# Substitutions in a nanobody against a Caballeronia DUF4952 protein

The target, a DUF4952 domain-containing protein from Caballeronia (possibly just one domain of it): MCGDFLKAEGLQRADVKFVACKPGEFGGIDKLSAEYRVQGKDVTSVENWLVKLAHVRRLKRACCIWETSRGNFKGRDGSEYEVSMAAETTVSSRRDLPKVPFFHLTVTHYLRSP

The starting nanobody: QVKLEESGGGSVQAGGSLRLSCAASGHTDSDLRWGWFRQVPGKEREGVARIIEIMGITWYADSVRDRFTISQDNAKNTVYLQMNSLKLEDTAIYYCTLKVPVPDDSGDEVEVWGQGTQVTVSS

A model of the two together, with the target as the first chain:
Amino acid sequence: MCGDFLKAEGLQRADVKFVACKPGEFGGIDKLSAEYRVQGKDVTSVENWLVKLAHVRRLKRACCIWETSRGNFKGRDGSEYEVSMAAETTVSSRRDLPKVPFFHLTVTHYLRSP
Amino acid sequence: QVKLEESGGGSVQAGGSLRLSCAASGHTDSDLRWGWFRQVPGKEREGVARIIEIMGITWYADSVRDRFTISQDNAKNTVYLQMNSLKLEDTAIYYCTLKVPVPDDSGDEVEVWGQGTQVTVSS
């Protein structure tokens, strides 16, 4: 059910800290969203990992928010997950991203439909 | 194809309030990532507010912080901009945006833009 999906999938990392999981609905599809935090000092390492795991596009600045694309990966039982990472910040250059206190990372579990 | 439709613009005296709405049709399955931008004729388009609700992120330009509030209603596929304590310099065309996946396998995303709605603040 709702919880630490990375831990459940054996994908846990010390630099990706679980915060909470909550239910939601988008376009009539039930979803569970796990929230994580990533410290700025770890963001490049976590970004590289997300590229490999879920084929995200790297963090880009789109007016005052830095965000990856939304990427997808499958769990052990065929569960489908969507992942992305973002932060609101005044930082304007990639080289200064480590100065951001933390980034938000979400893993959204798409519930299987009949 | 996603389409956006703004409403709620108009004329108001300085110090007044307006609420802009923007509804999406042709909805995607992804979480909705909304923004508001504005443009004064002859000037560069500027960001006003952004929201990524699933992450608890809201962002506001310094010029509107504490006066404007972005919010959304997922059941209605609609984003709002509540504009309070309006000033003459808030006069602009306001555009909503929604970030959507490109309909190929690239993983790229693009912003879809509304047609714009005029906000005019007079003294």

Residues are numbered sequentially along each chain, not by an antibody scheme. All structures and binding effects here are computed predictions, not laboratory measurements.

The site is mostly β-strand, bordered by loops. The nanobody's CDR2 lays I52, M55, I57 and W59 across a largely nonpolar patch that includes target C63, C64, I65, A86 and H104. CDR1 and CDR3 meet a charged region, where binder R33, K99 and CDR2's R50 pair with target E67, binder D31 and E109 with target R70, and binder D108 with target R57. Each design is made from, and compared with, the best one so far, the incumbent, which is initially the starting nanobody.

1. W59→F and S106→D change a CDR2 tryptophan lying on target C63, C64 and I65 and a CDR3 serine with a backbone hydrogen bond to target R57. The design is predicted to bind far worse and is dropped. D106 keeps the backbone bond, but F59 leaves the cysteines and sits against target I65, A87, E88 and H104. Other CDR2 contacts shift too, suggesting that the smaller ring seats the loop differently.

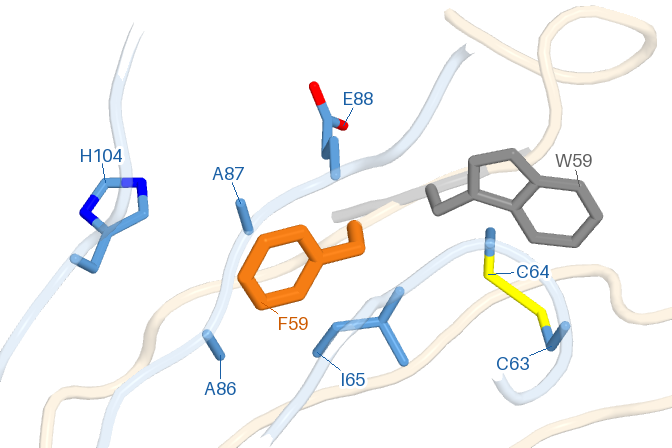
W59→F beside target C63, C64, I65 and H104, with the old side chain gray, the new one orange and target residues blue. In every panel, a dashed line is a polar contact in that particular model; only those that persist from model to model count as bonds in the text.

2. K99→L comes with S106→P. The lysine forms a salt bridge with target E67 and a backbone bond to target R70, while the serine bonds to target R57. Together the substitutions are predicted to be very harmful, and no reliable pose emerges. Leucine cannot pair with a carboxylate and proline restricts the backbone, so either could be responsible.

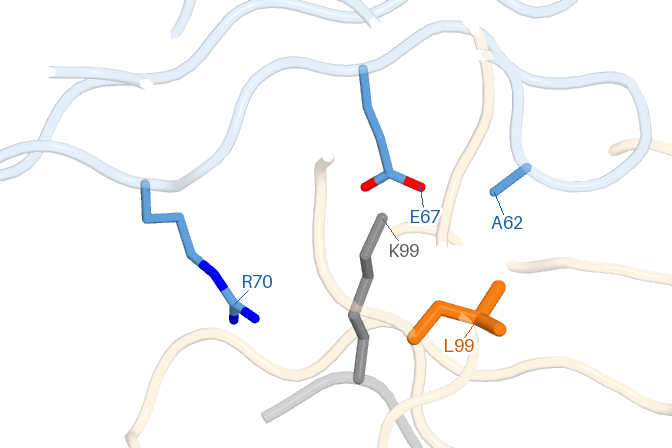
K99→L laid onto the incumbent's pose, near target A62, E67 and R70.

3. I57→V shortens a side chain resting on target I65, A86, E88 and H104, and D108→M replaces the salt-bridge partner of target R57. Predicted binding is much worse. The complex is too uncertain to read new contacts from, though thinner packing and a missing charge pair are both plausible costs.

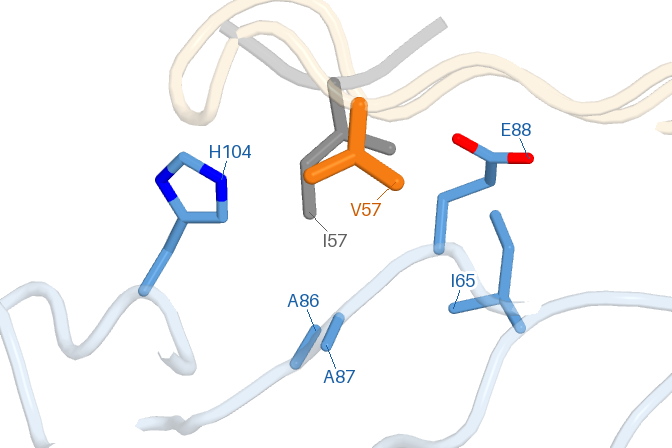
I57→V among target I65, A86, E88 and H104.

4. I52→N and G107→I alter a CDR2 residue touching target I65 and a CDR3 glycine with a backbone bond to target S69. This design is predicted to bind far worse, with no well-defined placement. A polar amide probably suits the nonpolar patch poorly, and a branched side chain may hinder a turn that glycine allows.

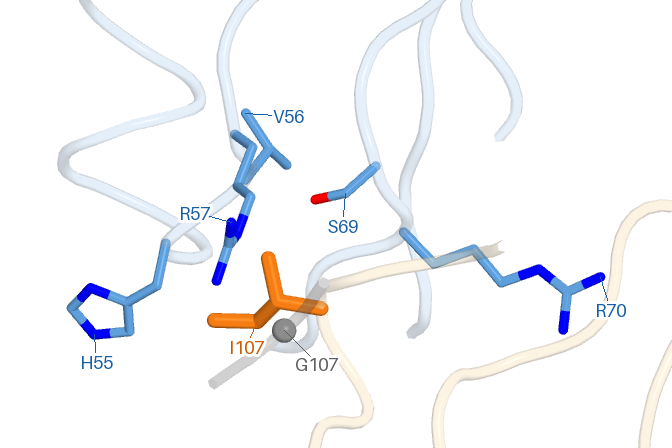
G107→I near target H55, R57, S69 and R70.

5. M55→F is paired with K99→P. The methionine stretches over target S84, M85, A86, H104 and T106, and the lysine pairs with target E67. The combination is predicted to be very harmful and leaves the binding mode unresolved. A rigid ring may not follow the surface as methionine does, while proline removes a charge and constrains CDR3.

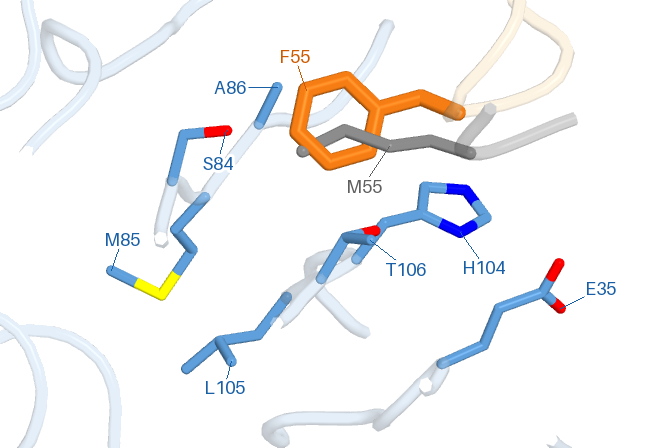
M55→F beside target S84, M85, A86, H104 and T106.

6. I52→L and G56→P both fall in CDR2, where the isoleucine leans on target I65 and the glycine makes no consistent contact. The nanobody is predicted to bind much worse and cannot be placed with confidence. The old contacts explain little here; proline may distort the loop, or leucine's different branching may fit badly.

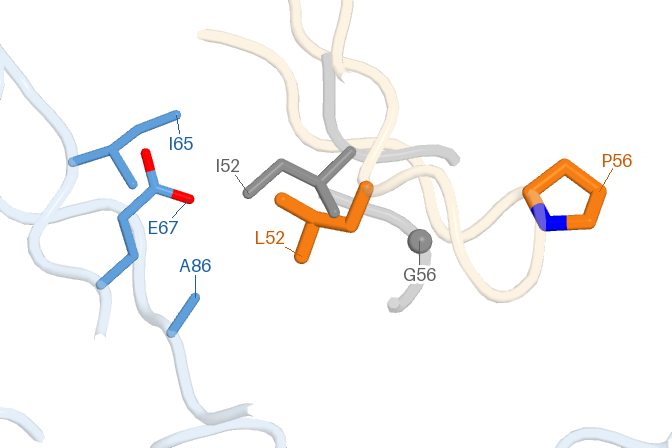
I52→L and G56→P with target I65, E67 and A86.

7. D31→V and R50→V exchange charged residues for valines. The aspartate touches target F26 and pairs with target R70; the arginine reaches the backbone of target A62, lies on I65 and pairs with E67. The prediction is for far worse binding, without a dependable pose. Removing partners of both target R70 and E67 is a likely cause.

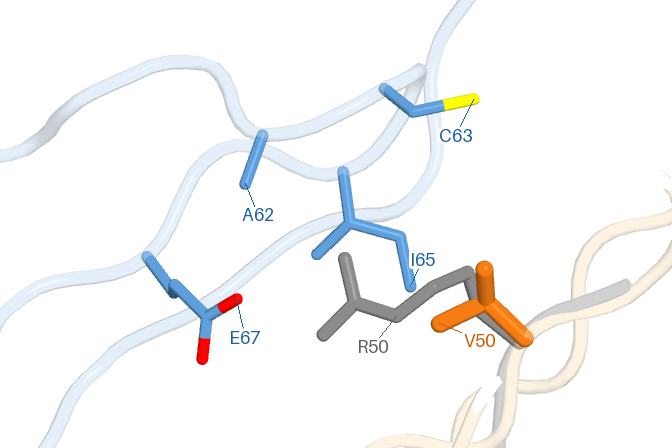
R50→V overlaid on the incumbent's pose, with target A62, C63, I65 and E67.

8. M55→L changes the methionine spanning the target strands around A86 and H104, and E109→D shortens a glutamate touching target S69 and both the backbone and side chain of R70. The design is predicted to bind worse. L55 contacts target M85, H104 and L105 but loses S84, A86, T106 and the backbone bond to H104, while D109 retains only the salt bridge. Reach seems to matter even when chemical class is conserved.

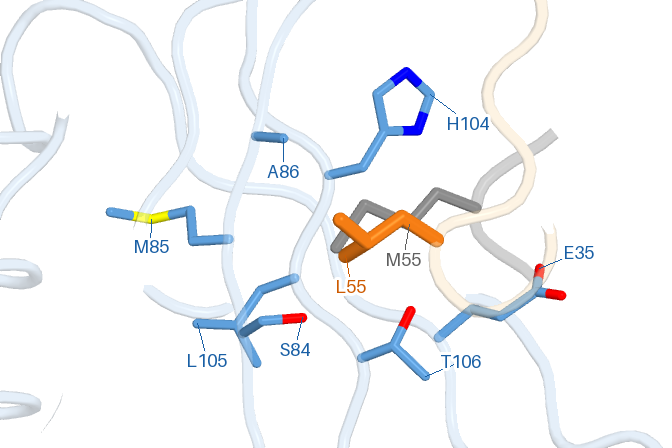
M55→L among target S84, M85, A86, H104, L105 and T106.

9. I54→Y and M55→Y put tyrosines side by side in CDR2. The isoleucine lies against target F26, S33 and T106, next to the methionine's patch around target H104. This pair is predicted to be very harmful, and no clear docking arrangement results. Adjacent aromatic rings may be too bulky for a loop so close to the sheet.

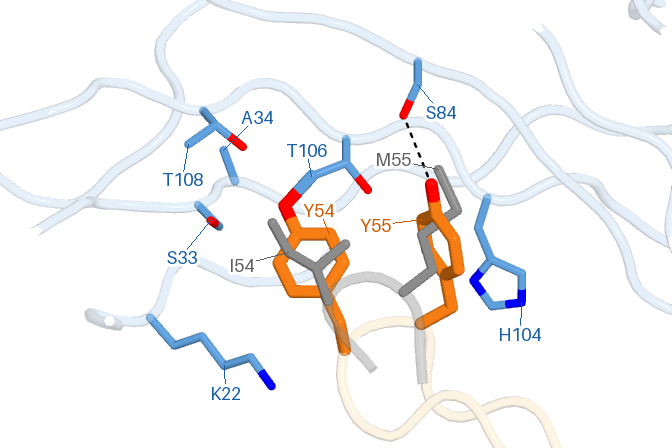
I54→Y and M55→Y near target S33, S84, H104, T106 and T108.

10. R33→M accompanies P101→L. The arginine pairs with target E67, hydrogen-bonds to target S84 and lies against target R70, which the proline only grazes. Binding is predicted to be far worse, with the pose left uncertain. Methionine offers length but neither the charge nor the hydrogen-bond donors of arginine, which may account for the loss, although the CDR3 change could contribute.

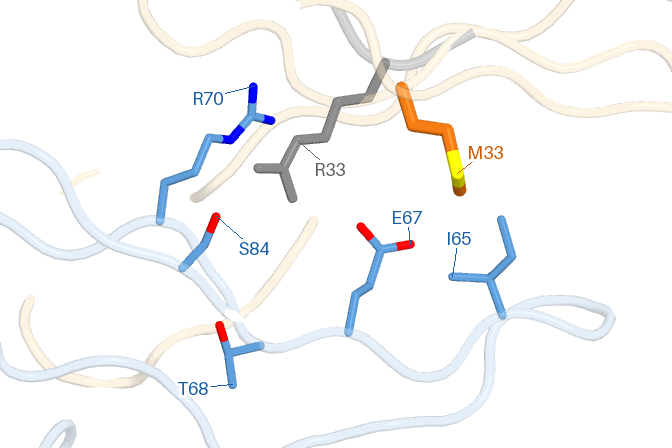
R33→M laid onto the incumbent's pose, beside target E67, R70 and S84.

11. D31→G removes the side chain that meets target F26 and R70, and T58→S trims a residue in marginal contact with target E88. The design is predicted to bind much worse. G31 keeps only its backbone bond to target R70, S58 has no lasting contact, and binder R50 and E109 lose hydrogen bonds to the target backbone. The missing aspartate and a more flexible CDR1 may loosen the wider interface.

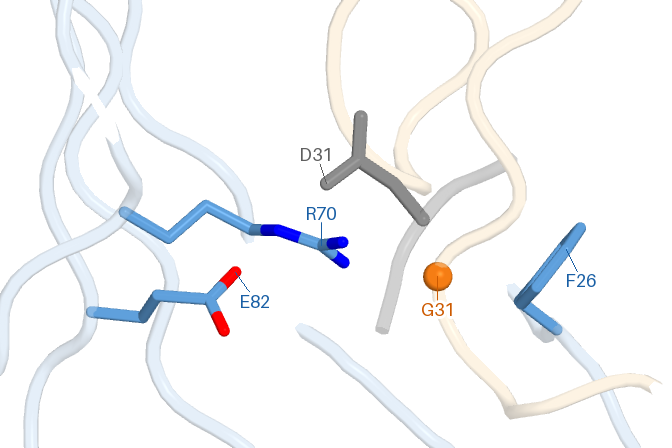
D31→G with target F26, R70 and E82.

12. I52→K and G107→D introduce charges where the incumbent rests on target I65 and makes a backbone bond to target S69, respectively. They are predicted to be very harmful, and the modelled complex is unreliable. As with asparagine in design 4, a polar group at position 52 probably fits badly, though both designs also replace the same glycine.

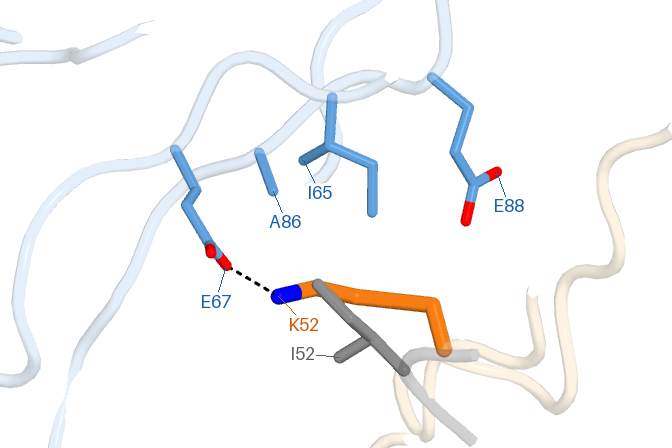
I52→K near target I65, E67, A86 and E88.

13. D31→N neutralizes a partner of target R70, and M55→L again replaces the methionine lying over target A86 and H104. This design is predicted to bind far worse and has no trustworthy pose. Loss of the salt bridge may add to leucine's shorter reach, but neither substitution is tested alone.

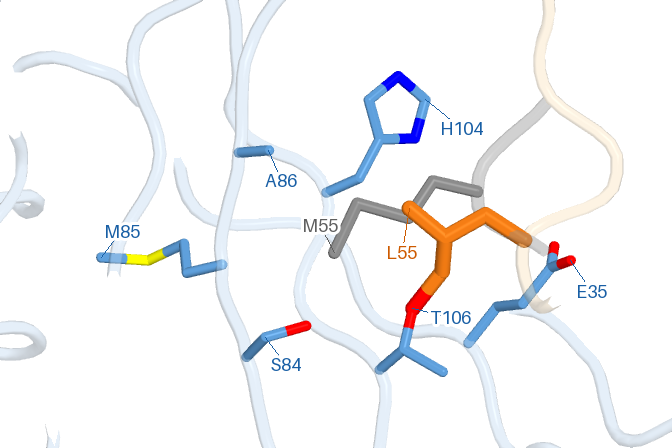
M55→L beside target S84, M85, A86, H104 and T106.

14. I54→T and K99→L replace the isoleucine on target F26, S33 and T106 and the lysine paired with target E67. Much worse binding is predicted, and new contacts cannot be assigned. Every design that gives up this lysine fares badly, consistent with a useful salt bridge, although threonine also offers less nonpolar surface at position 54.

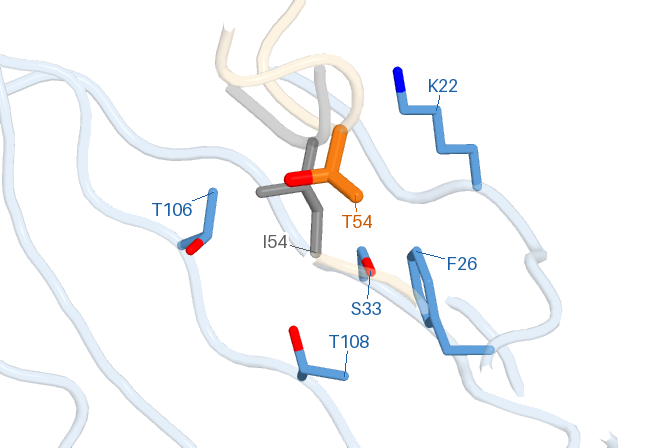
I54→T overlaid on the incumbent's pose, with target F26, S33, T106 and T108.

15. S30→T and P101→R change residues beside target R70, which the serine rests against and the proline only brushes. The design is predicted to bind better and becomes the incumbent, carrying both substitutions forward. T30 hydrogen-bonds to target K31, while R101 hydrogen-bonds to target N72 and forms a salt bridge with target E82. These new polar contacts apparently outweigh placing another positive charge near target R70 and losing that residue's salt bridge to binder D31.

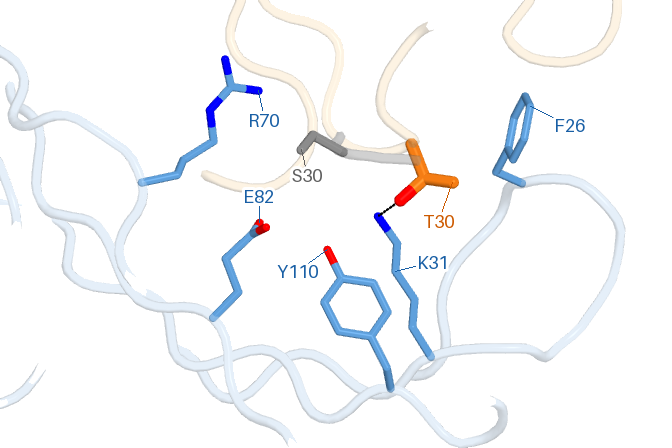
S30→T among target F26, K31, R70, E82 and Y110.

16. T30→R replaces the threonine now bonded to target K31, and T58→I changes the one that skims target E88. The pair is predicted to be helpful, and this design takes over as incumbent. R30 keeps the backbone bond to target K31, lies along target F26 and Y110, pairs with target D30 and hydrogen-bonds to the backbone of target R112, despite their like charges. Binder L32 and N74 gain contacts with target F26 and E25, respectively, while binder R50 loses its salt bridge and R101 its bond to target N72. Since I58 makes no persistent contact, the long arginine is the likelier source of the gain, though it is not tested separately.

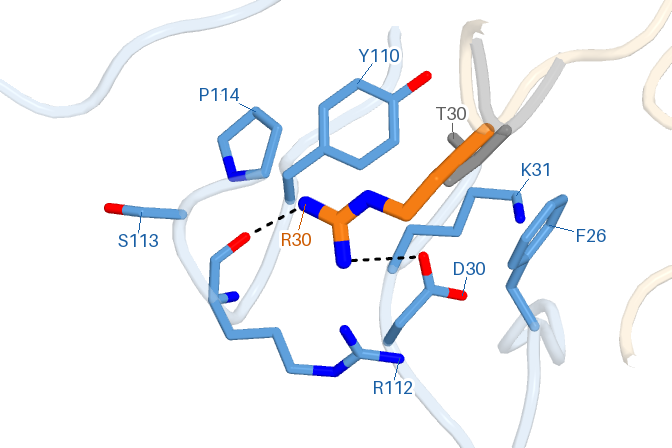
T30→R with target F26, D30, K31, Y110 and R112.

17. R50→L is combined with G107→L. In the incumbent, the arginine bonds to the backbone of target A62 and C63 and lies on C63 and I65, while the glycine scarcely meets target R57 and S69. Predicted binding is worse, so the incumbent stays. L50 holds only target I65, and L107 gains target H55 and a backbone bond to S69. That gain probably cannot repay the lost hydrogen bonds at position 50, or the polar contacts that binder R30 also loses.

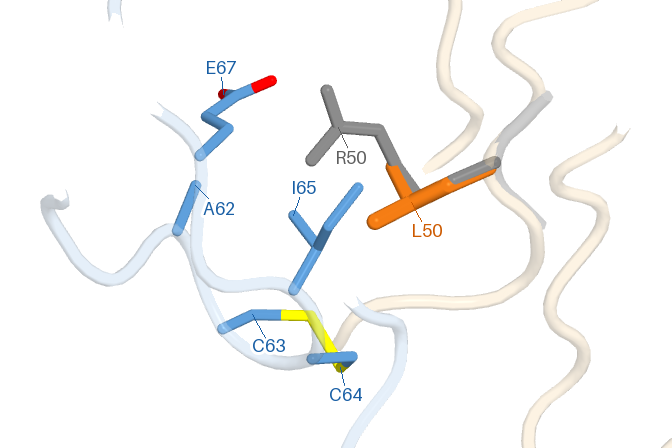
R50→L beside target A62, C63, C64, I65 and E67.

18. R33→F and S106→H replace the arginine engaging target E67, S84 and R70 and a serine now only lightly touching target R57. The design is predicted to bind far worse and is set aside. H106 makes a backbone bond to target R57, but F33 keeps only the packing against target R70. Binder D29 and D31 find new contacts as R30 loses its polar ones, suggesting that CDR1 settles differently without the arginine's anchorage.

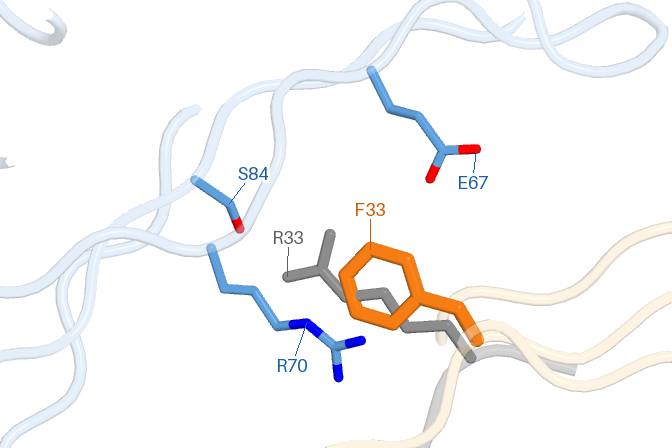
R33→F with target E67, R70 and S84.

The best design overall is design 16: QVKLEESGGGSVQAGGSLRLSCAASGHTDRDLRWGWFRQVPGKEREGVARIIEIMGIIWYADSVRDRFTISQDNAKNTVYLQMNSLKLEDTAIYYCTLKVRVPDDSGDEVEVWGQGTQVTVSS

It differs from the start by S30→R, T58→I and P101→R. It is predicted to bind far better than the starting nanobody, and its interface is modelled with confidence.

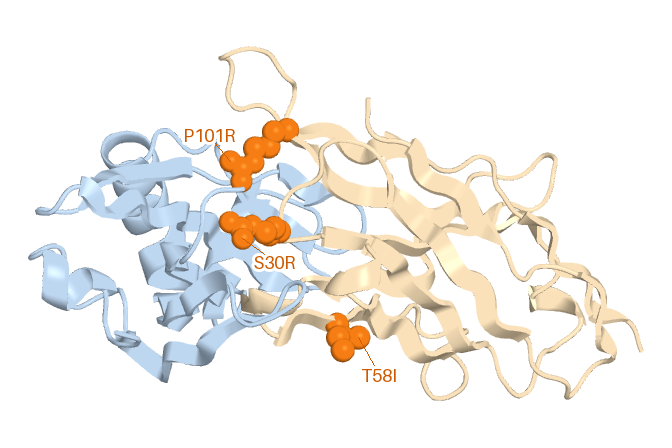
The whole final complex, with the target pale blue, the binder pale orange and the side chains that differ from the start as orange spheres.

For this target, the predictions favor a closely fitted nonpolar CDR2 next to a network of complementary charges. Because substitutions always come in pairs, the preferences at single positions are inferences. On the nonpolar side, they favor binder I52 on target I65, a flexible M55 and a branched I57 over target A86 and H104, and the broad W59 ring on target C63 and C64, supported by framework F37. On the charged side, they favor binder R33 and K99 facing target E67, acidic D31 and E109 around target R70, and D108 opposite target R57, with binder R50 donating hydrogen bonds to the target backbone.

The predicted gains come with polar side chains at lightly engaged positions, ultimately arginines at binder 30, reaching target F26, D30 and Y110, and at binder 101, reaching target E82. The predictions disfavor trading the charged anchors for nonpolar residues, shortening or enlarging the CDR2 side chains that pack on the target, introducing prolines into the binding loops, and replacing their glycines G56 and G107.